# Reshaping a minibinder against an archaeal DUF3368 protein

The surface covered by the binder spanned several helices and neighbouring loops of a DUF3368 domain-containing protein from a Candidatus Woesearchaeota archaeon. It mixed nonpolar side chains with charged groups and exposed backbone. All structures and outcomes here were computed rather than measured, with each change judged from the predicted interface.

Target sequence: MIISNSSPLILLAKINKLNLLEKMYNKIAIPYEVYNEVVIKGKNENYSDAALVEKDINEFIFVKDLNSESKKEAEKLKKILGSGESEAIALCVQEKARLLLIDNLEPRKIAQIKSIKCRSTPGILLEALKNKTTTFSEYESAIKELSKYAWLSGDIVAHFLDAGYKIKQGEIK

Starting binder, a helical design of 65 residues: MSETEKLVMSVLESAKKEKGNNKDMALEALQYLLEDYNEEYMKKVLGDEKFESIKKQLKELRKEQ

Modelled complex:
């Protein structure tokens, strides 16, 4: 099972690449607090990315409930993390998720301590290129567009672009 | 040194010098290149000893955060 936090959904929606998640993963799950953060709160603020994510709810993005044990775990995590992040990690433990889509440092550190594999939004784009879900031109454009909304340094952007170049030229299979 | 090896070493240097989210992104890129993309190919390019050394450095850098 693939589970997502709020940031990858918002960022992919902002760059019009939300459909990559369906093409790569077929279905993804989110906890209620991620749905609340992205769809409910985003619509109340009139964010266009919220409308894009909402269209994919019950298509390839599914809200999945925490059981009582996982709710207790999420409450412990909420002492140090945001609500969406806490529920996403707890849902990963409940569902034995093979991948968590998540961007922020602190929740990623905690997920990794729990042996949960993480992938960032730029990491999703790199995987899409590797799997030929996008062309190199689409990948390059997506990384550059993402850098307008994300906290990526010029060196990090260059590393992801160079990795894409190596995949295009066949140096990294 | 191959172009692929140069990329890996450049990403490793960024992971050492960067802080916060940018360090974390460099570490993710490094992990992807070493483990997620094609581990056997990366072992060939780097050699087994260097590959394991860089994997160990990756783990240590994650703990430092």

Each trial altered the best design so far and was compared with it. Only the binder was changed.

## 1. Tyrosine 32 to serine

Changing tyrosine 32 to serine was predicted to be severely damaging. Tyr32, in the binder's second helix, had rested against the target's Leu126, whereas the serine variant could not be placed reliably on the target. Serine was probably too small and polar to cover a leucine, and tyrosine stayed.

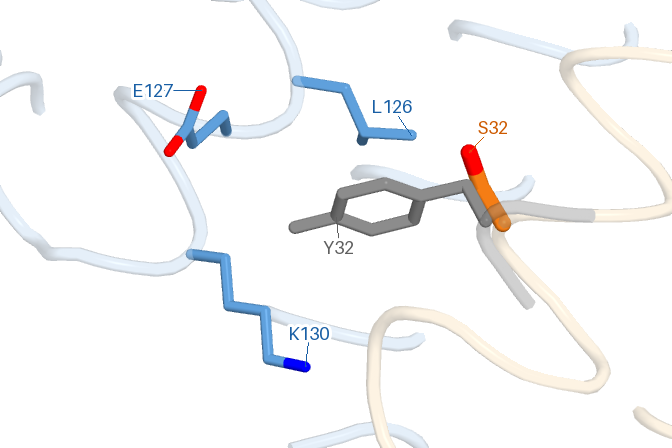
Tyrosine 32 to serine, with the old side chain in gray, the new one in orange and target residues Leu126, Glu127 and Lys130 in blue. The close-ups each come from a single predicted structure, whose polar contacts are dashed; the discussion ignores those that don't recur across predictions.

## 2. Glutamate 28 to aspartate

Shortening glutamate 28 to aspartate was predicted to do heavy damage. From the second helix, Glu28 had formed a salt bridge with the target's Arg108, touched its Arg119 and hydrogen-bonded to both the side chain and backbone of its Ser120. The variant had no dependable binding geometry and was dropped. Aspartate keeps the charge but is one carbon shorter, so reach may have mattered.

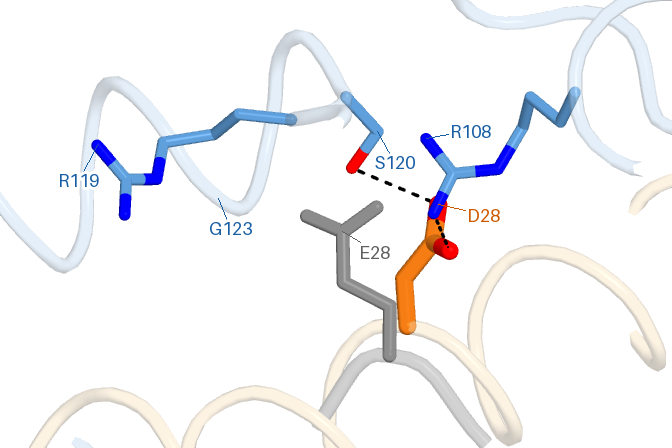
Glutamate 28 to aspartate, beside target residues Arg108, Arg119 and Ser120.

## 3. Leucine 7 to alanine

The prediction for leucine 7 to alanine was strongly damaging. Leu7, in the first helix, had lain against the target's Asp162 and Ala163, and without it the binder's position became uncertain. Alanine's lone methyl group presumably could not fill the same space. Leucine was retained.

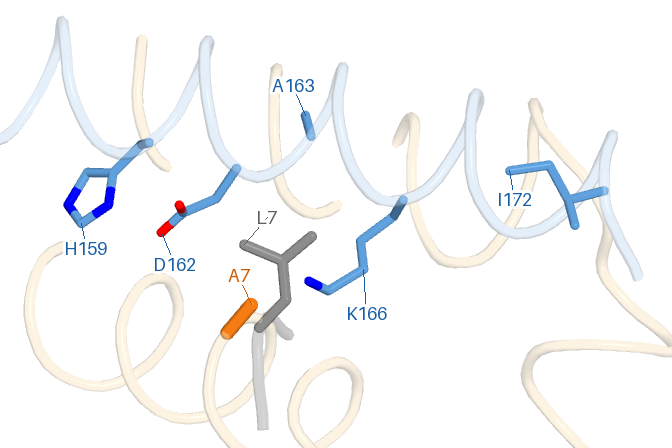
Leucine 7 to alanine, near target residues Asp162 and Ala163.

## 4. Tyrosine 32 to glutamate

Tyrosine 32 to glutamate was predicted to be highly damaging and was discarded. No trustworthy complex emerged once the ring that met the target's Leu126 was gone. Glutamate is longer than serine, but its charged tip was probably a poor partner for a nonpolar side chain.

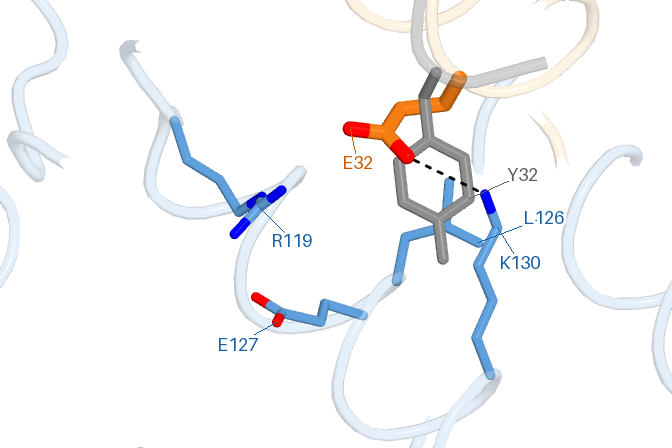
Tyrosine 32 to glutamate, among target residues Arg119, Leu126, Glu127 and Lys130.

## 5. Glutamate 3 to phenylalanine and tyrosine 32 to histidine

Together, glutamate 3 to phenylalanine and tyrosine 32 to histidine were predicted to be severely damaging. Glu3, in the first helix, had only grazed the target's Lys166 and Glu171, while Tyr32 had covered its Leu126. The variant's placement was unreliable, and neither change was kept. Histidine's smaller, more polar ring was a plausible cause, but the two effects could not be separated.

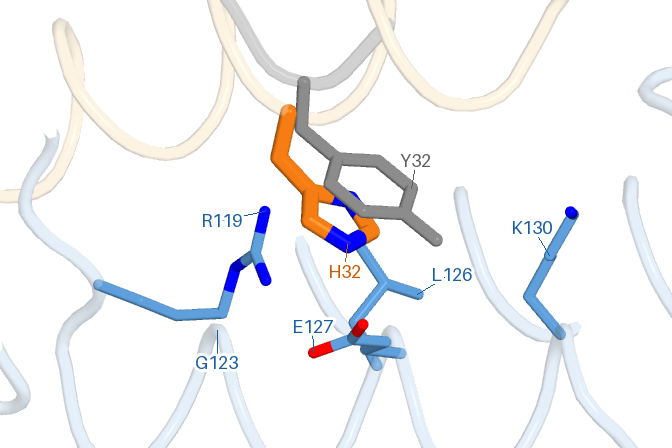
Tyrosine 32 to histidine, overlaid on the earlier design's pose, with target residues Leu126, Glu127 and Lys130.

## 6. Asparagine 21 to phenylalanine

Converting asparagine 21 to phenylalanine was predicted to be damaging. Asn21, at the start of the second helix, had hydrogen-bonded to the backbone of the target's Leu105. Phenylalanine instead leaned on the target's Asp103, Ala150 and Leu152, and the backbone of binder Tyr37 gained a hydrogen bond to target Lys130. The added contacts apparently did not make up for the lost polar link, so asparagine remained.

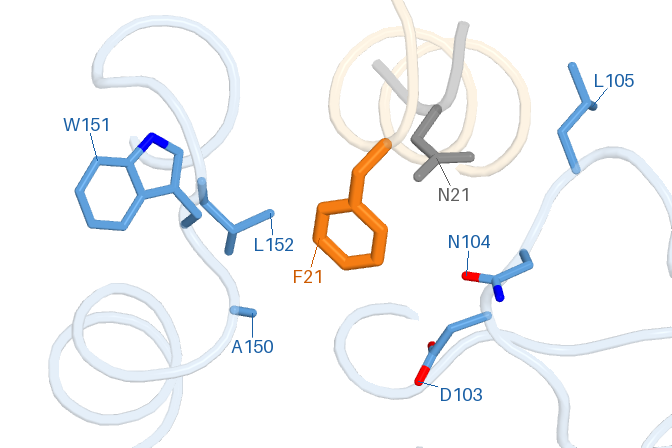
Asparagine 21 to phenylalanine, with target residues Asp103, Leu105, Ala150 and Leu152.

## 7. Glutamate 18 to aspartate

Glutamate 18 to aspartate came out as damaging in the prediction. Glu18, in the loop after the first helix, had sat near the like charge of the target's Asp155, while aspartate made no consistent target contact. Binder Met25 gained contact with target Ile156, but binder Asn21 and Asn22 lost their hydrogen bonds to the target backbone at Leu105 and Ser153. Those losses may have outweighed any relief from repulsion, and glutamate stayed.

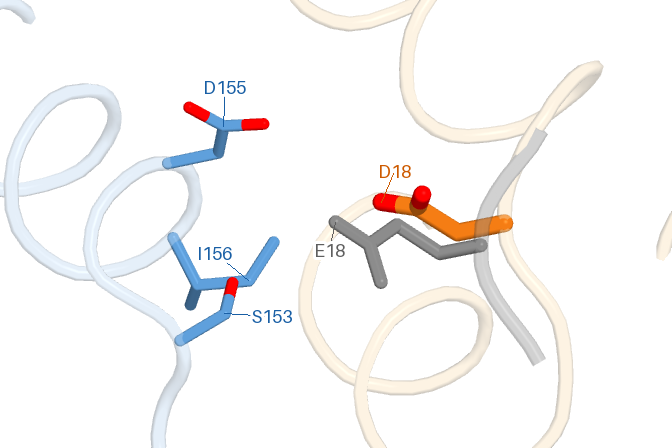
Glutamate 18 to aspartate, near target residues Ser153, Asp155 and Ile156.

## 8. Leucine 7 to isoleucine

Changing leucine 7 to isoleucine was predicted to be very damaging. Leucine had fitted against the target's Asp162 and Ala163, but its isomer yielded no reliable arrangement and was set aside. Isoleucine branches closer to the backbone and favors helices less. Taken with the alanine result, this suggested that both size and shape counted here.

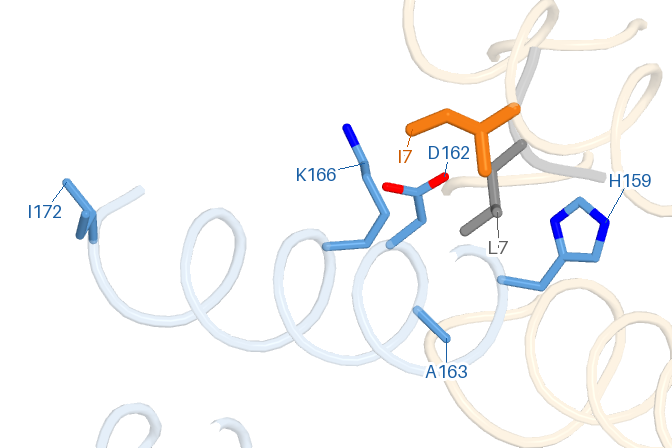
Leucine 7 to isoleucine, facing target residues Asp162, Ala163 and Lys166.

## 9. Glycine 20 to isoleucine

Severe damage was predicted for glycine 20 to isoleucine. Gly20, in the loop before the second helix, had only brushed the target's Leu105, yet the variant could not be positioned with confidence. So slight a contact did not explain the result. Glycine, which was kept, may have allowed a turn that a bulky, branched residue could not adopt.

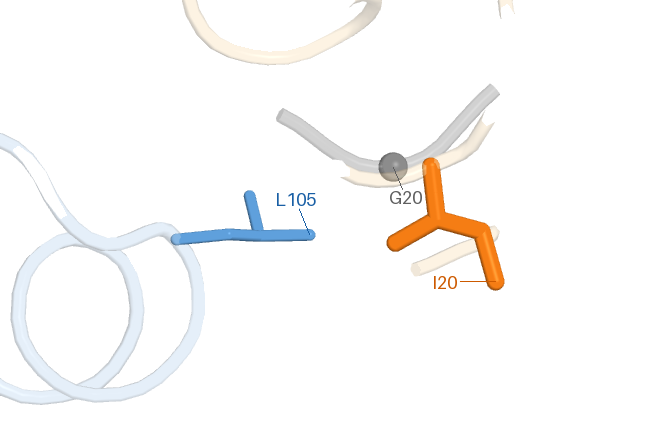
Glycine 20 to isoleucine, next to target residue Leu105.

## 10. Glutamate 3 to asparagine

Glutamate 3 to asparagine was predicted to be tolerated, with essentially no effect. Both side chains made only glancing contact with the target's Lys166 and Glu171, suggesting that this charge contributed little. The best design so far was still the starting one.

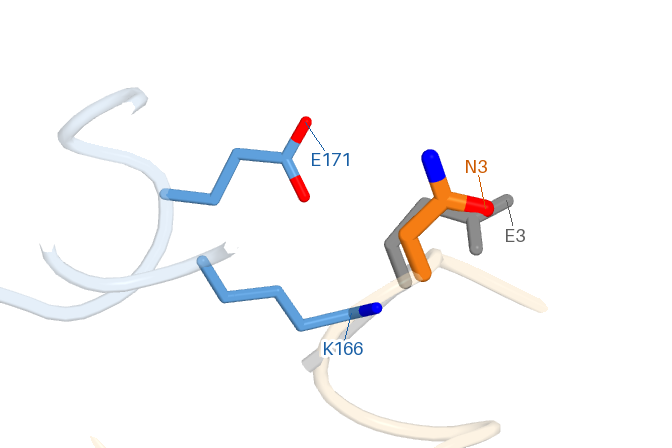
Glutamate 3 to asparagine, near target residues Lys166 and Glu171.

## 11. Lysine 17 to arginine and aspartate 36 to asparagine

Pairing lysine 17 to arginine with aspartate 36 to asparagine was predicted to be damaging. Lys17, ending the first helix, had formed a salt bridge with the target's Asp155, whereas arginine found no lasting partner. Asp36, in the loop after the second helix, had bridged to the target's Lys117 and Arg119, while Asn36 offered a backbone hydrogen bond to its Lys130.

Other contacts shifted too, with binder Leu33 meeting target Ala163 and binder Glu28 leaving target Arg119. The lost salt bridges were a likely cost, though neither change could be blamed alone. Both were dropped.

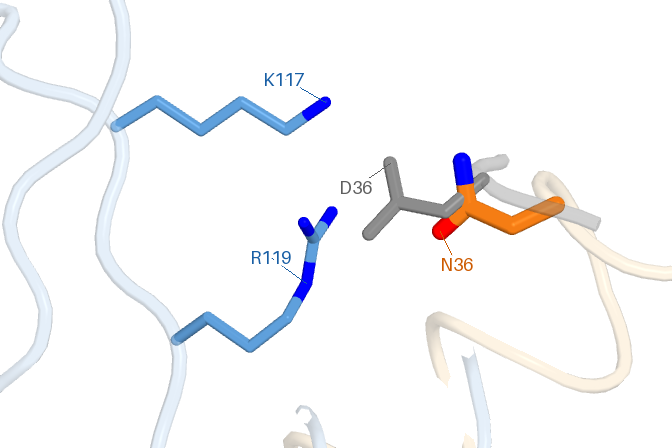
Aspartate 36 to asparagine, with target residues Lys117 and Arg119.

## 12. Tyrosine 32 to phenylalanine

Changing tyrosine 32 to phenylalanine was predicted to be strongly advantageous. The ring still met the target's Leu126 and now also lay against its Glu127 and Lys130. Elsewhere, binder Thr4 gained a hydrogen bond to target Lys166, and binder Met25 reached target Ile156.

Removing the hydroxyl may have let the ring settle more closely without burying a polar group. A preference for a large nonpolar ring would also fit the serine, glutamate and histidine trials. This variant became the best design so far.

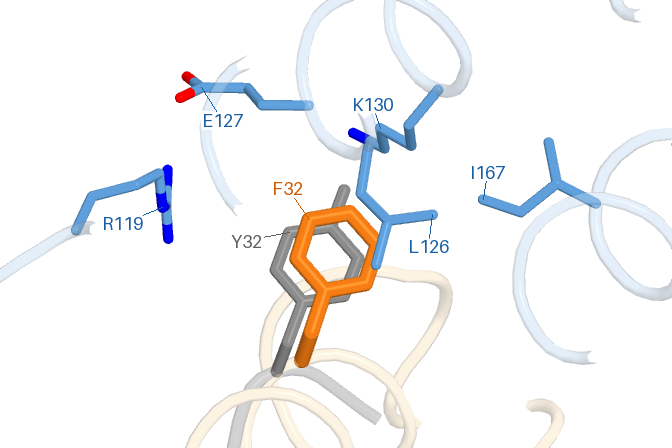
Tyrosine 32 to phenylalanine, among target residues Leu126, Glu127, Lys130 and Ile167.

## 13. Serine 14 to glutamate

Serine 14 to glutamate had a damaging predicted effect. Ser14, in the first helix, had hydrogen-bonded to the target's His159. Glutamate still touched that histidine but lost the bond and brought a negative charge near target Asp155. Binder Thr4 and Asn21 also lost hydrogen bonds. Repulsion and the missing bonds probably both contributed, and serine was retained.

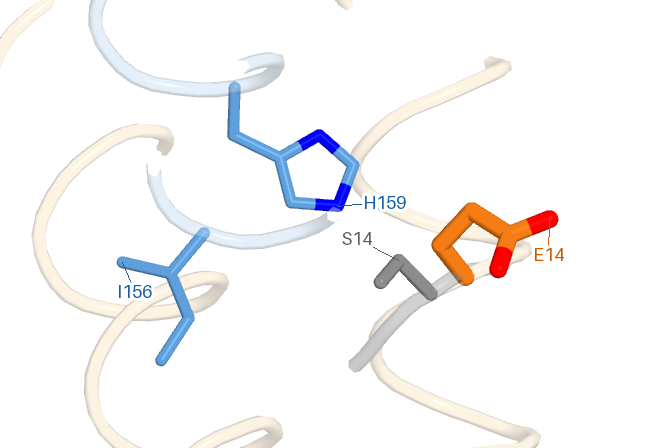
Serine 14 to glutamate, beside target residues Ile156 and His159.

## 14. Tyrosine 37 to aspartate

The prediction for tyrosine 37 to aspartate was advantageous. In the best design so far, this loop residue had rested on the target's Ile167. Aspartate instead formed a salt bridge with target Lys130 and touched target Lys173, so an acid seemed to suit this lysine-bearing edge.

Binder Thr4 switched its hydrogen bond from target Lys166 to Glu171, and binder Glu18 and Asn21 gained bonds to target Ser153 and Asn104, respectively. Asp37 was carried forward with Phe32.

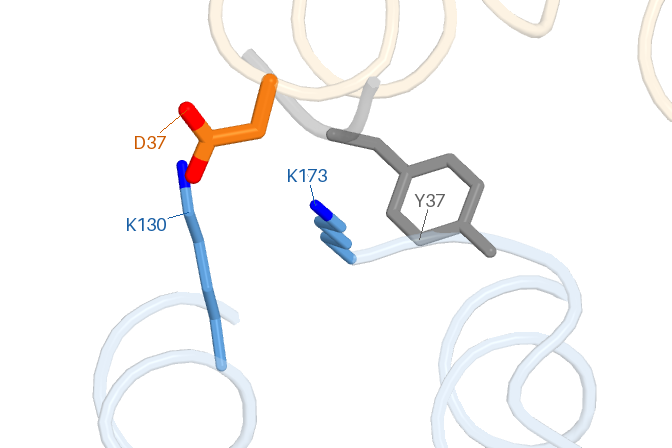
Tyrosine 37 to aspartate, with the earlier binder overlaid on the variant's pose near target residues Lys130 and Lys173.

## 15. Threonine 4 to valine

Threonine 4 to valine was predicted to be tolerated, without a clear gain. This first-helix position exchanged a hydrogen bond to the target's Glu171 for close contact with its Glu171 and Ile172. Valine resembles threonine with a methyl in place of the hydroxyl, and the trade appeared roughly even. Threonine stayed.

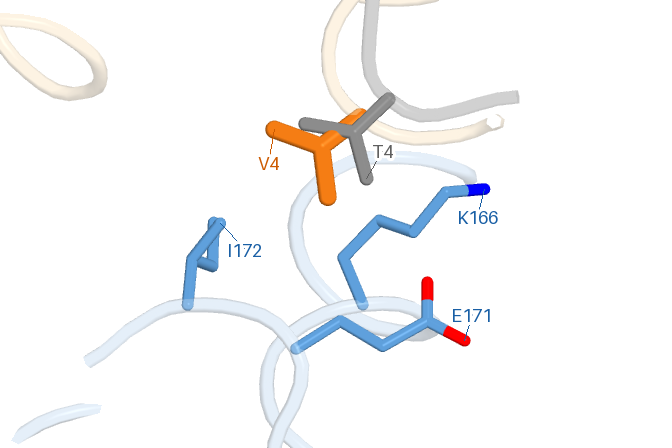
Threonine 4 to valine, near target residues Lys166, Glu171 and Ile172.

## 16. Alanine 26 to serine and glutamate 28 to aspartate

Made together, alanine 26 to serine and glutamate 28 to aspartate were predicted to be highly damaging. In the second helix, Ala26 had scarcely reached the target's Ile156, while Glu28 had held its Arg108 and Ser120. The variant lacked a credible placement and was discarded. Asp28 alone had done similar harm in trial 2, making it the likelier cause, although serine's effect remained unknown.

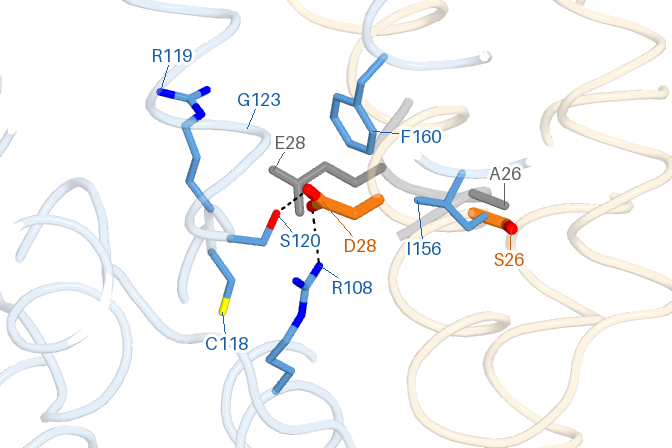
Alanine 26 to serine and glutamate 28 to aspartate, with target residues Arg108, Ser120, Ile156 and Phe160.

## 17. Serine 10 to glycine and alanine 29 to leucine

Combining serine 10 to glycine with alanine 29 to leucine was predicted to be advantageous. In the first helix, Ser10 had only skimmed the target's His159, whereas Gly10 hydrogen-bonded to it through the binder's backbone. In the second, Ala29 had touched target Phe160, and leucine extended that contact to His159. Binder Asn21 and Met25 also gained contact with target Trp151.

Leucine may have filled spare room while glycine allowed a closer approach, but neither was tested alone. Both joined the best design so far.

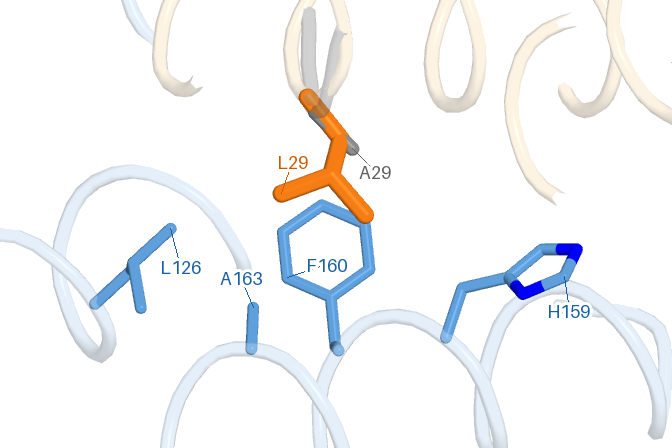
Alanine 29 to leucine, among target residues Leu126, His159, Phe160 and Ala163.

## 18. Tyrosine 41 to threonine

Tyrosine 41 to threonine was tolerated, leaving the prediction about level. Tyr41, in the third helix, had lain against the target's Glu171, which threonine hardly reached. That contact apparently added little, and the change was not carried forward.

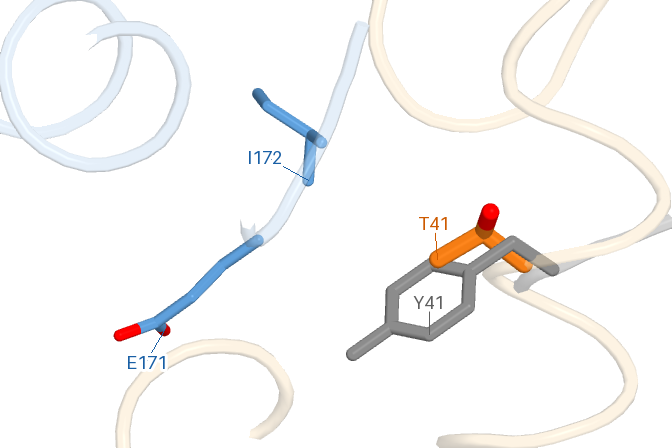
Tyrosine 41 to threonine, beside target residues Glu171 and Ile172.

## The final design and what the target favors

The best design overall came from trial 17 and carried Gly10, Leu29, Phe32 and Asp37. Its interface was modelled with confidence and was predicted to be far better than the starting one.

Final sequence: MSETEKLVMGVLESAKKEKGNNKDMALELLQFLLEDDNEEYMKKVLGDEKFESIKKQLKELRKEQ

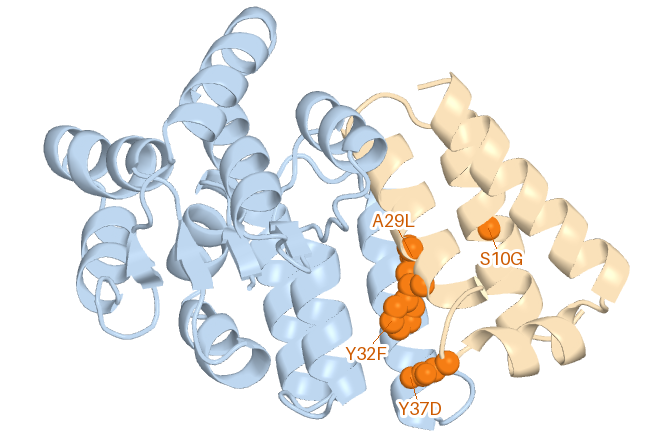
The whole final complex, with the target in pale blue, the binder in pale orange and side chains that differ from the start as orange spheres.

The predictions favored an interface built around the binder's second helix. Position 32 did best with a nonpolar aromatic ring against the target's Leu126, Lys130 and Ile167, and position 28 with an acid long enough to reach its Arg108 and Ser120. At position 21, asparagine's hydrogen bonding was preferred to aromatic bulk.

On the first helix, the predictions favored leucine at 7 against the target's Asp162 and Ala163, and a small hydrogen-bonding residue at 14 beside its His159. Binder Gly10 and Leu29 were favored as a pair around target His159 and Phe160. In the loops, the preferences were glutamate at 18, glycine at 20 and aspartate at 37, the last facing target Lys130. Binder positions 3, 4 and 41 each tolerated the one substitution tried there alone.

The predictions argued against small or charged residues at 32, a shorter acid at 18 or 28, alanine or isoleucine at 7, and branched bulk at 20. They also disfavored adding a negative charge at 14, near the target's Asp155, and giving up the salt bridges of binder Lys17 and Asp36 together. Even conservative changes deserved caution, since one carbon or one shifted branch was enough to undo the predicted fit.